The starting design is a 64-residue minibinder that lays two helices against a response regulator from a Deltaproteobacteria bacterium. All structures and changes in binding described here come from computation, not from measurement.

Target: MDYSPDSMPVEKLRLVLVDDDVDLAMVTQAALEMEGIDVDVAHDGRAGLTLIDRVHPDVVVTDLIMPIADGLQLIQWLMARQGPPVIAISAVGSRLHAARELGAVEALVKPVHPGELAACARKVVRNAATAH

Starting binder: PSPEERERMKRTLLAAALRLLRRVRAAMANGHPANSRKVRDSTELIDMILDDNPEVREKFEELD

Predicted structure:
């Protein structure tokens, strides 16, 4: 029997992944689900915002270069709405820096190991929870 | 998760990895320089995933 006095069942996190690369997003989704995370996917920042508002995820992971509305725009919208914490991912370092300035709580360089991404997501959610 | 759920997850991961590999191979066959970083990053991601999931790697290698 697993018991914790401060029971916060975070092992089934809800994560929204926003990435316009459909095949990469599907692989990343499947890998994160193997790590015990429930993942929903959107392929641009506008669809991402709509999905986030519907699903109410614990954490958002977004690529930064996408058509229509990019990840920096999504971060701005989420910060304005006091939305969930955001992890930014990109192959481009200057975009990662901008994401942190806009309020992303973590910024990771691609390719990101799915196990490391899962651990990062869990850490981010723990940090967002009330400490006591 | 149930044994049935774990097997479904493995099949989903396998299908997604094969689809990504096919897209990587198509990009390499087209020889487009703009895709070379994306090709490498996708290949590295597939390898990372398969290293963590040896049963999936076994089937991936049979079907590839």
């Amino acid at each position: 029997m697993d018991y914790s006095p401060d029971s916060m069942p975070v092992e089934k996190l809800r994560l929204v992944l926003v990435d316009d690369d459909v095949d990469l997003a599907m692989v990343t989704q499947a890998a994160l689900e193997m790590e015990g995370i429930d993942v929903d996917v959107a392929h641009d920042g506008r669809a991402g915002l709509t999905l986030i508002d519907r699903v109410h995820p614990d954490v958002v992971v977004t690529d930064l270069i996408m058509p229509i509305a990019d990840g920096l725009q999504l971060i701005q919208w989420l910060m304005a709405r006091q939305g969930p914490p955001v992890i930014a991912i990109s192959a481009v370092g200057s975009r990662l820096h901008a994401a942190r300035e806009l309020g992303a709580v973590e910024a990771l360089v691609k390719p990101v190991h799915p196990g490391e991404l899962a651990a990062c997501a869990r850490k981010v959610v723990r940090n967002a929870a009330t400490a006591h | 998760p149930s044994p049935e759920e774990r097997e479904r997850m493995k099949r989903t991961l396998l299908a997604a990895a094969l689809r990504l590999l096919r897209r990587v191979r198509a990009a390499m066959a087209n020889g487009h320089p703009a895709n070379s970083r994306k090709v490498r990053d996708s290949t590295e991601l597939i390898d990372m995933i398969l290293d963590d999931n040896p049963e999936v790697r076994e089937k991936f290698e049979e079907l590839d």

On binder helix 1, M9, K10, L13, A16 and L20 follow a largely nonpolar stretch of target helix from M34 back to L24, and R23 forms salt bridges with target D21 and D23. On helix 2, K38 also pairs with target D21. Binder L45 rests on target L24, V27 and P114, while E44, M48 and D52 meet the target loop containing P111 and H113.

## Trial 1: M9I and L13Q

With M9I and L13Q, predicted affinity stays about where it was, and the parent is kept. I9 loses hold of target M34, and polar Q13 only grazes target A30. The binder shifts, bringing its K10 and R11 against target E33 and M34, which may offset the losses.

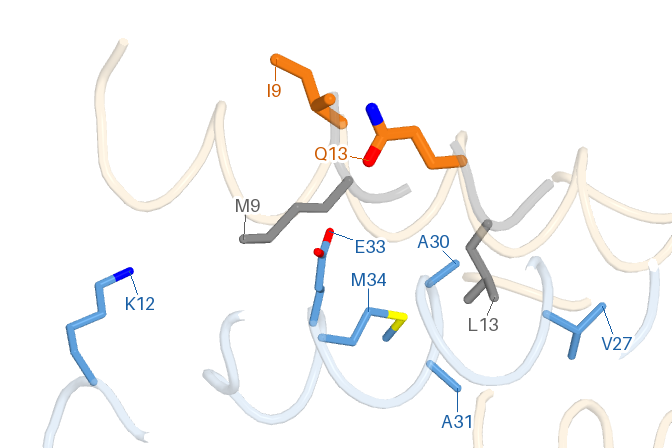
L13Q and M9I near target A30, A31 and M34, with old side chains gray, new ones orange and target residues blue. In every panel, a dashed line is a polar contact in that particular model; the text follows the consensus of the predictions, so the two can differ.

## Trial 2: R19Q and M48V

R19Q with M48V is expected to weaken the complex, so both are dropped. Q19 gains a hydrogen bond to target D23 but gives up the positive charge. The shorter V48 touches target H113 without reaching P111, which binder E44 also loses. Thinner coverage of this loop may be the cost.

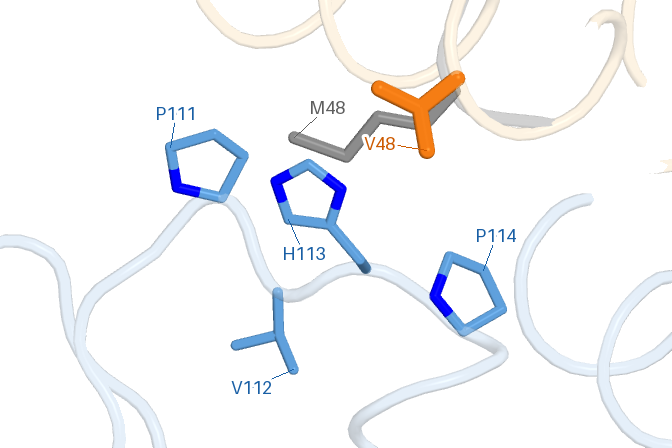
M48V beside target P111 and H113.

## Trial 3: L13M and R23L

Next come L13M and R23L, and predicted affinity worsens. M13 extends to target M34, but L23 cannot form arginine's salt bridges to target D21 and D23. Binder I49 also leaves target A31 and P114. With new contacts appearing elsewhere on helix 2, no single cause stands out. The parent remains.

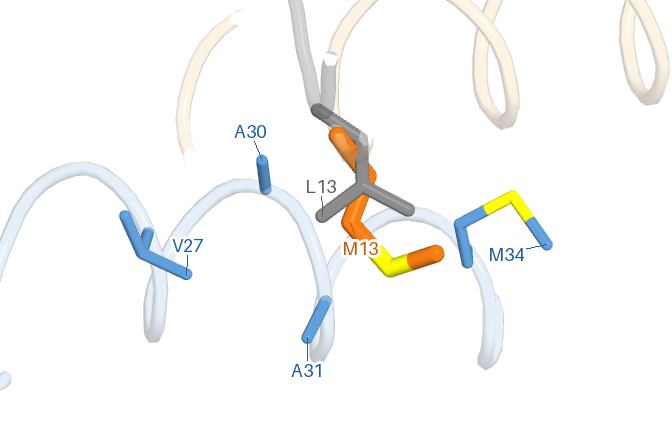
L13M near target A30, A31 and M34.

## Trial 4: K10W and D41Q

With K10W and D41Q, modelled affinity is essentially unchanged, and neither is kept. W10 lies on target M34 just as lysine does, so its large ring finds no new partner. Q41 settles against target K110, which aspartate only brushes, to no evident benefit.

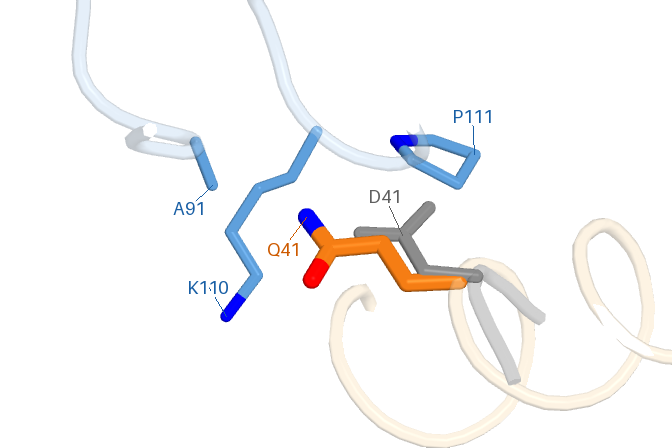
D41Q near target A91, K110 and P111.

## Trial 5: A16R and M48W

A16R with M48W is expected to strengthen the complex, and this design becomes the parent. Where alanine touches only target V27, R16 lies along M26 and V27 and hydrogen bonds to Q29 and the M26 backbone. W48 adds target V112 and P114 to methionine's P111 and H113, although binder I49 loses P114.

Arginine offers a nonpolar stem with a hydrogen-bonding tip, and tryptophan a broad face suited to proline rings. Either or both could account for the gain.

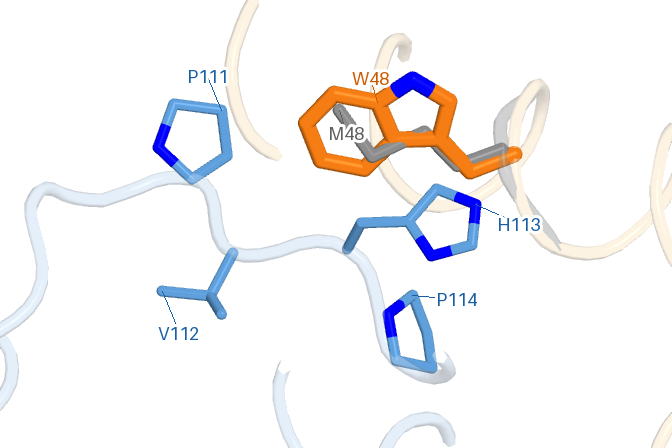
M48W against target P111, V112, H113 and P114.

## Trial 6: R37L and L45R

For R37L and L45R, predicted affinity worsens sharply, and both are discarded. L37 loses arginine's contact with target A91. R45 keeps target L24 and hydrogen bonds to T28, but leaves V27 and P114. It also brings a positive charge into a nonpolar patch near target K110, a likely penalty.

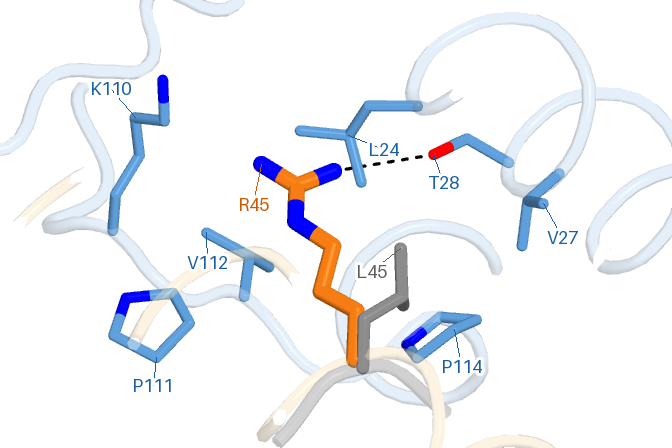
L45R among target L24, V27, T28, K110 and P114.

## Trial 7: R23Q and E44Q

With R23Q and E44Q, computed affinity holds roughly steady, and the parent stands. Q23 has no stable partner, so the salt bridge to target D21 disappears, while Q44 still rests on target P111. The binder shifts and trades contacts around target A30, E33 and M34. That salt bridge therefore seems dispensable.

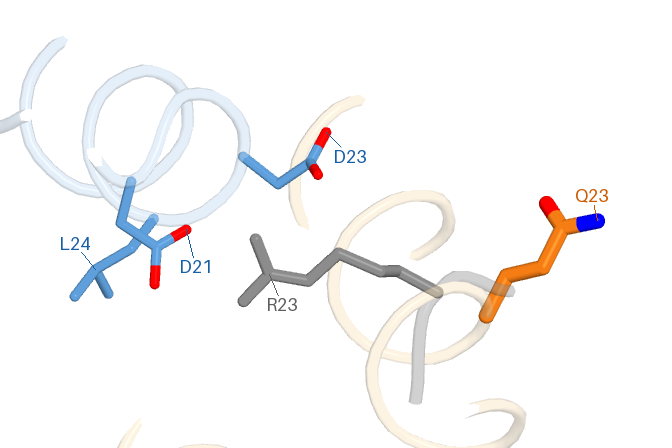
R23Q near target D21, D23 and L24.

## Trial 8: L20M and L45R

L20M with L45R is expected to weaken the complex greatly, and the pair is rejected. In the parent, both leucines lie on target L24 and V27. The variant cannot be placed reliably, so its contacts are unknown. R45 is the common factor with trial 6, though M20 may contribute.

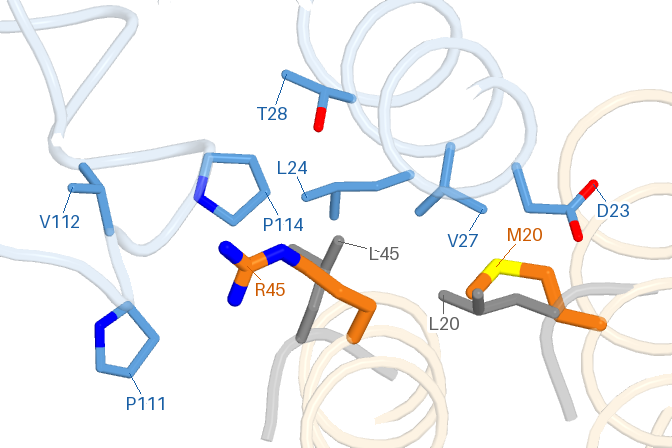
L45R and L20M near target L24, V27 and P114.

## Trial 9: R16I and A17F

For R16I and A17F, predicted affinity drops steeply, and neither is retained. Isoleucine cannot make R16's hydrogen bonds to target M26 and Q29, and phenylalanine adds bulk where alanine just skims target V27. Crowding is possible, but the modelled placement is too uncertain to tell.

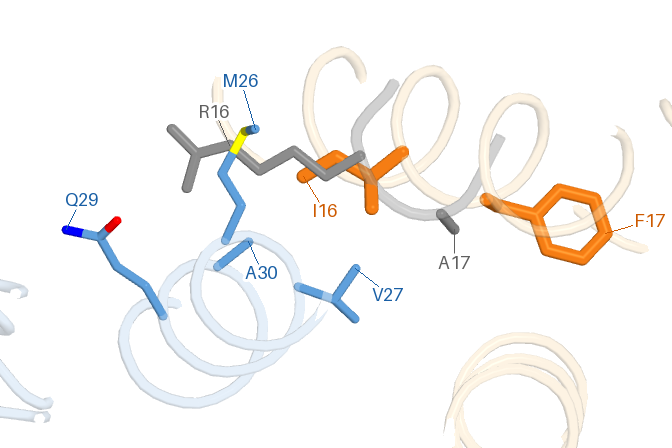
R16I and A17F near target M26, V27 and Q29.

## Trial 10: R16A and R37S

With R16A and R37S, predicted affinity falls, so the parent keeps both arginines. A16 still touches target M26 and V27 but makes no hydrogen bonds, and S37 leaves target A91. Binder W48 also slips off target P114. This suggests that R16 is useful, although the change at 37 confounds the test.

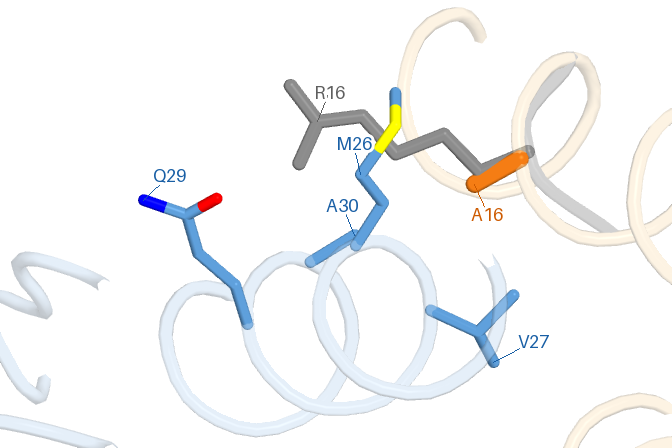
R16A near target M26, V27 and Q29.

## Trial 11: R16W and D52T

R16W with D52T is expected to leave the complex much weaker, and both are set aside. They replace the binder residues that hydrogen bond to target M26 and Q29 and to target H113, respectively. No dependable arrangement emerges, so contacts cannot apportion the loss.

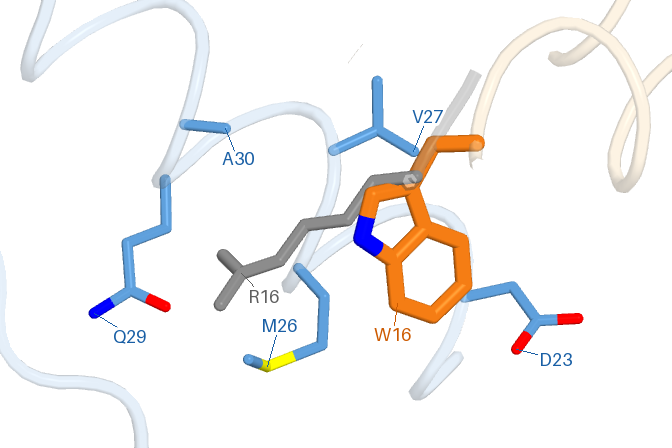
R16W near target M26, V27 and Q29.

## Trial 12: E44F and L45Y

For E44F and L45Y, modelled affinity worsens markedly, and the parent is unchanged. F44 keeps the contact with target P111. Y45 retains target L24 and P114, adds P111 and hydrogen bonds to the V112 backbone, but loses V27. Binder L20 also lifts from target D23. The ring at 45 may be too large for a close fit.

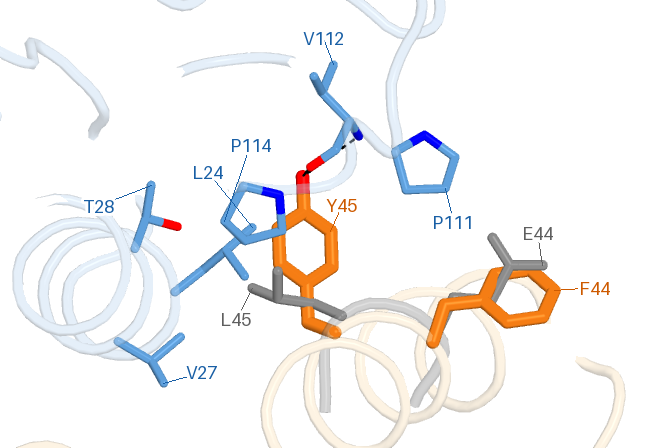
L45Y and E44F near target L24, V27, P111 and V112.

## Trial 13: R16M and E44I

With R16M and E44I, computed affinity declines, and neither goes forward. I44 stays on target P111. M16 mimics arginine's stem against target M26 and V27 but lacks its hydrogen bonds, and binder W48 again loses target P114. Nonpolar contact alone seems insufficient at position 16.

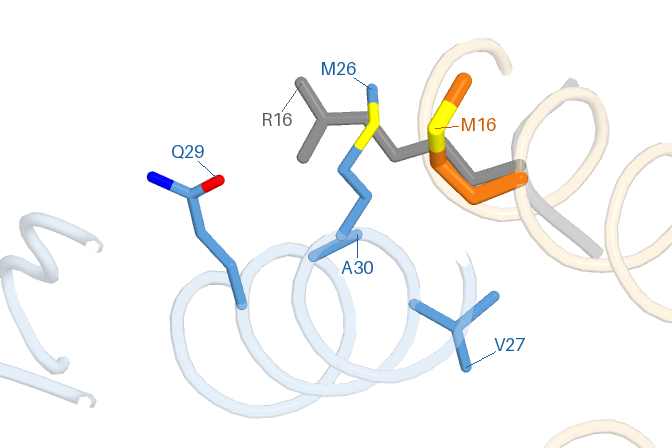
R16M near target M26, V27 and Q29.

## Trial 14: T12Y and R19S

T12Y with R19S is expected to weaken the complex, and the parent is retained. Y12 sits on target A30, which threonine scarcely reaches. S19 swaps a salt bridge to target D23 for a hydrogen bond. Binder R16, though unchanged, loses both its hydrogen bonds, perhaps displaced by the tyrosine one helical turn away.

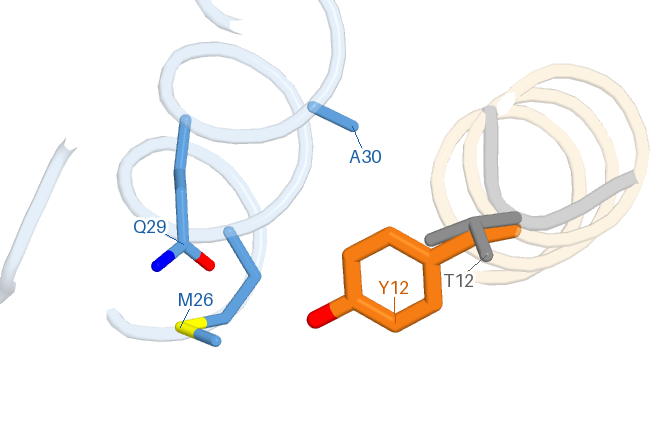
T12Y near target M26, Q29 and A30.

## Trial 15: K10E and E44Y

For K10E and E44Y, predicted affinity is about the same, and neither is adopted. E10 still touches target M34 despite the reversed charge, and Y44 still touches target P111. Both positions appear tolerant, which points to Y45 rather than F44 as the likelier problem in trial 12.

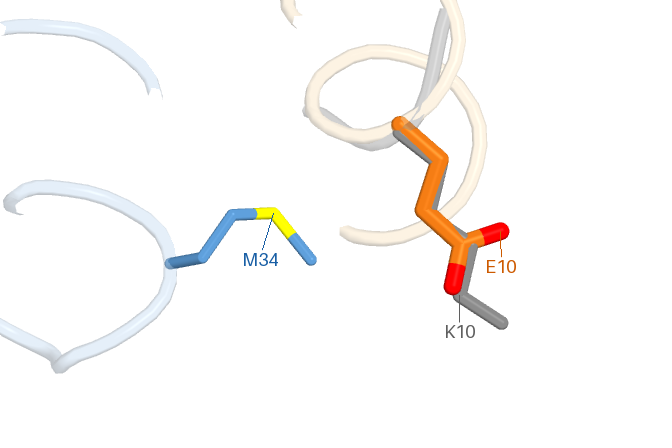
K10E beside target M34.

## Trial 16: R23V and L45T

With R23V and L45T, predicted affinity rises, and both are carried forward. V23 touches target D23 but gives up the salt bridge to D21. T45 keeps only target L24, while binder I49 takes over V27 and P114. Smaller side chains may let the helices seat better, though the two effects cannot be separated.

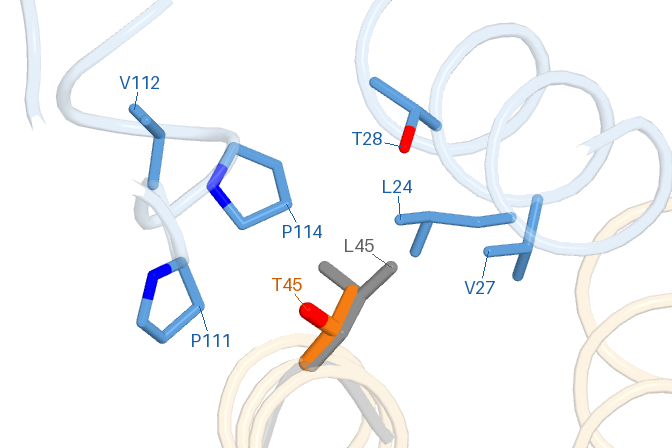
L45T near target L24, V27 and P114.

## What the target wants

The best design is that of trial 16, carrying A16R, R23V, L45T and M48W. Its interface is modelled with confidence, and it is predicted to bind far better than the start.

Final binder: PSPEERERMKRTLLARALRLLRVVRAAMANGHPANSRKVRDSTETIDWILDDNPEVREKFEELD

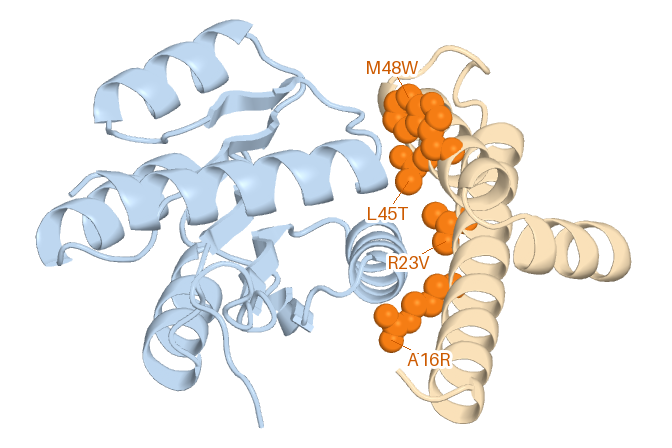
The whole final complex, with the target pale blue, the binder pale orange and side chains that differ from the start as orange spheres.

The predictions favor nonpolar coverage of target L24, V27, A30 and A31, supplied mainly by binder L13, L20 and I49. Around this core they favor arginine at binder position 16, hydrogen bonding to target M26 and Q29, and a broad aromatic at 48, spanning target P111 to P114. Compact side chains suit 23 and 45, specifically valine and threonine together. Binder K38 and D52 keep polar links to target D21 and H113, and positions 10 and 44 accept varied chemistry.

The predictions argue against arginine or tyrosine at binder position 45, replacing R16 or R19, and bulk at 12 or 17 that might crowd R16. Because every substitution comes paired with another, these preferences are inferences, best supported at 16 and 45, where the pattern repeats.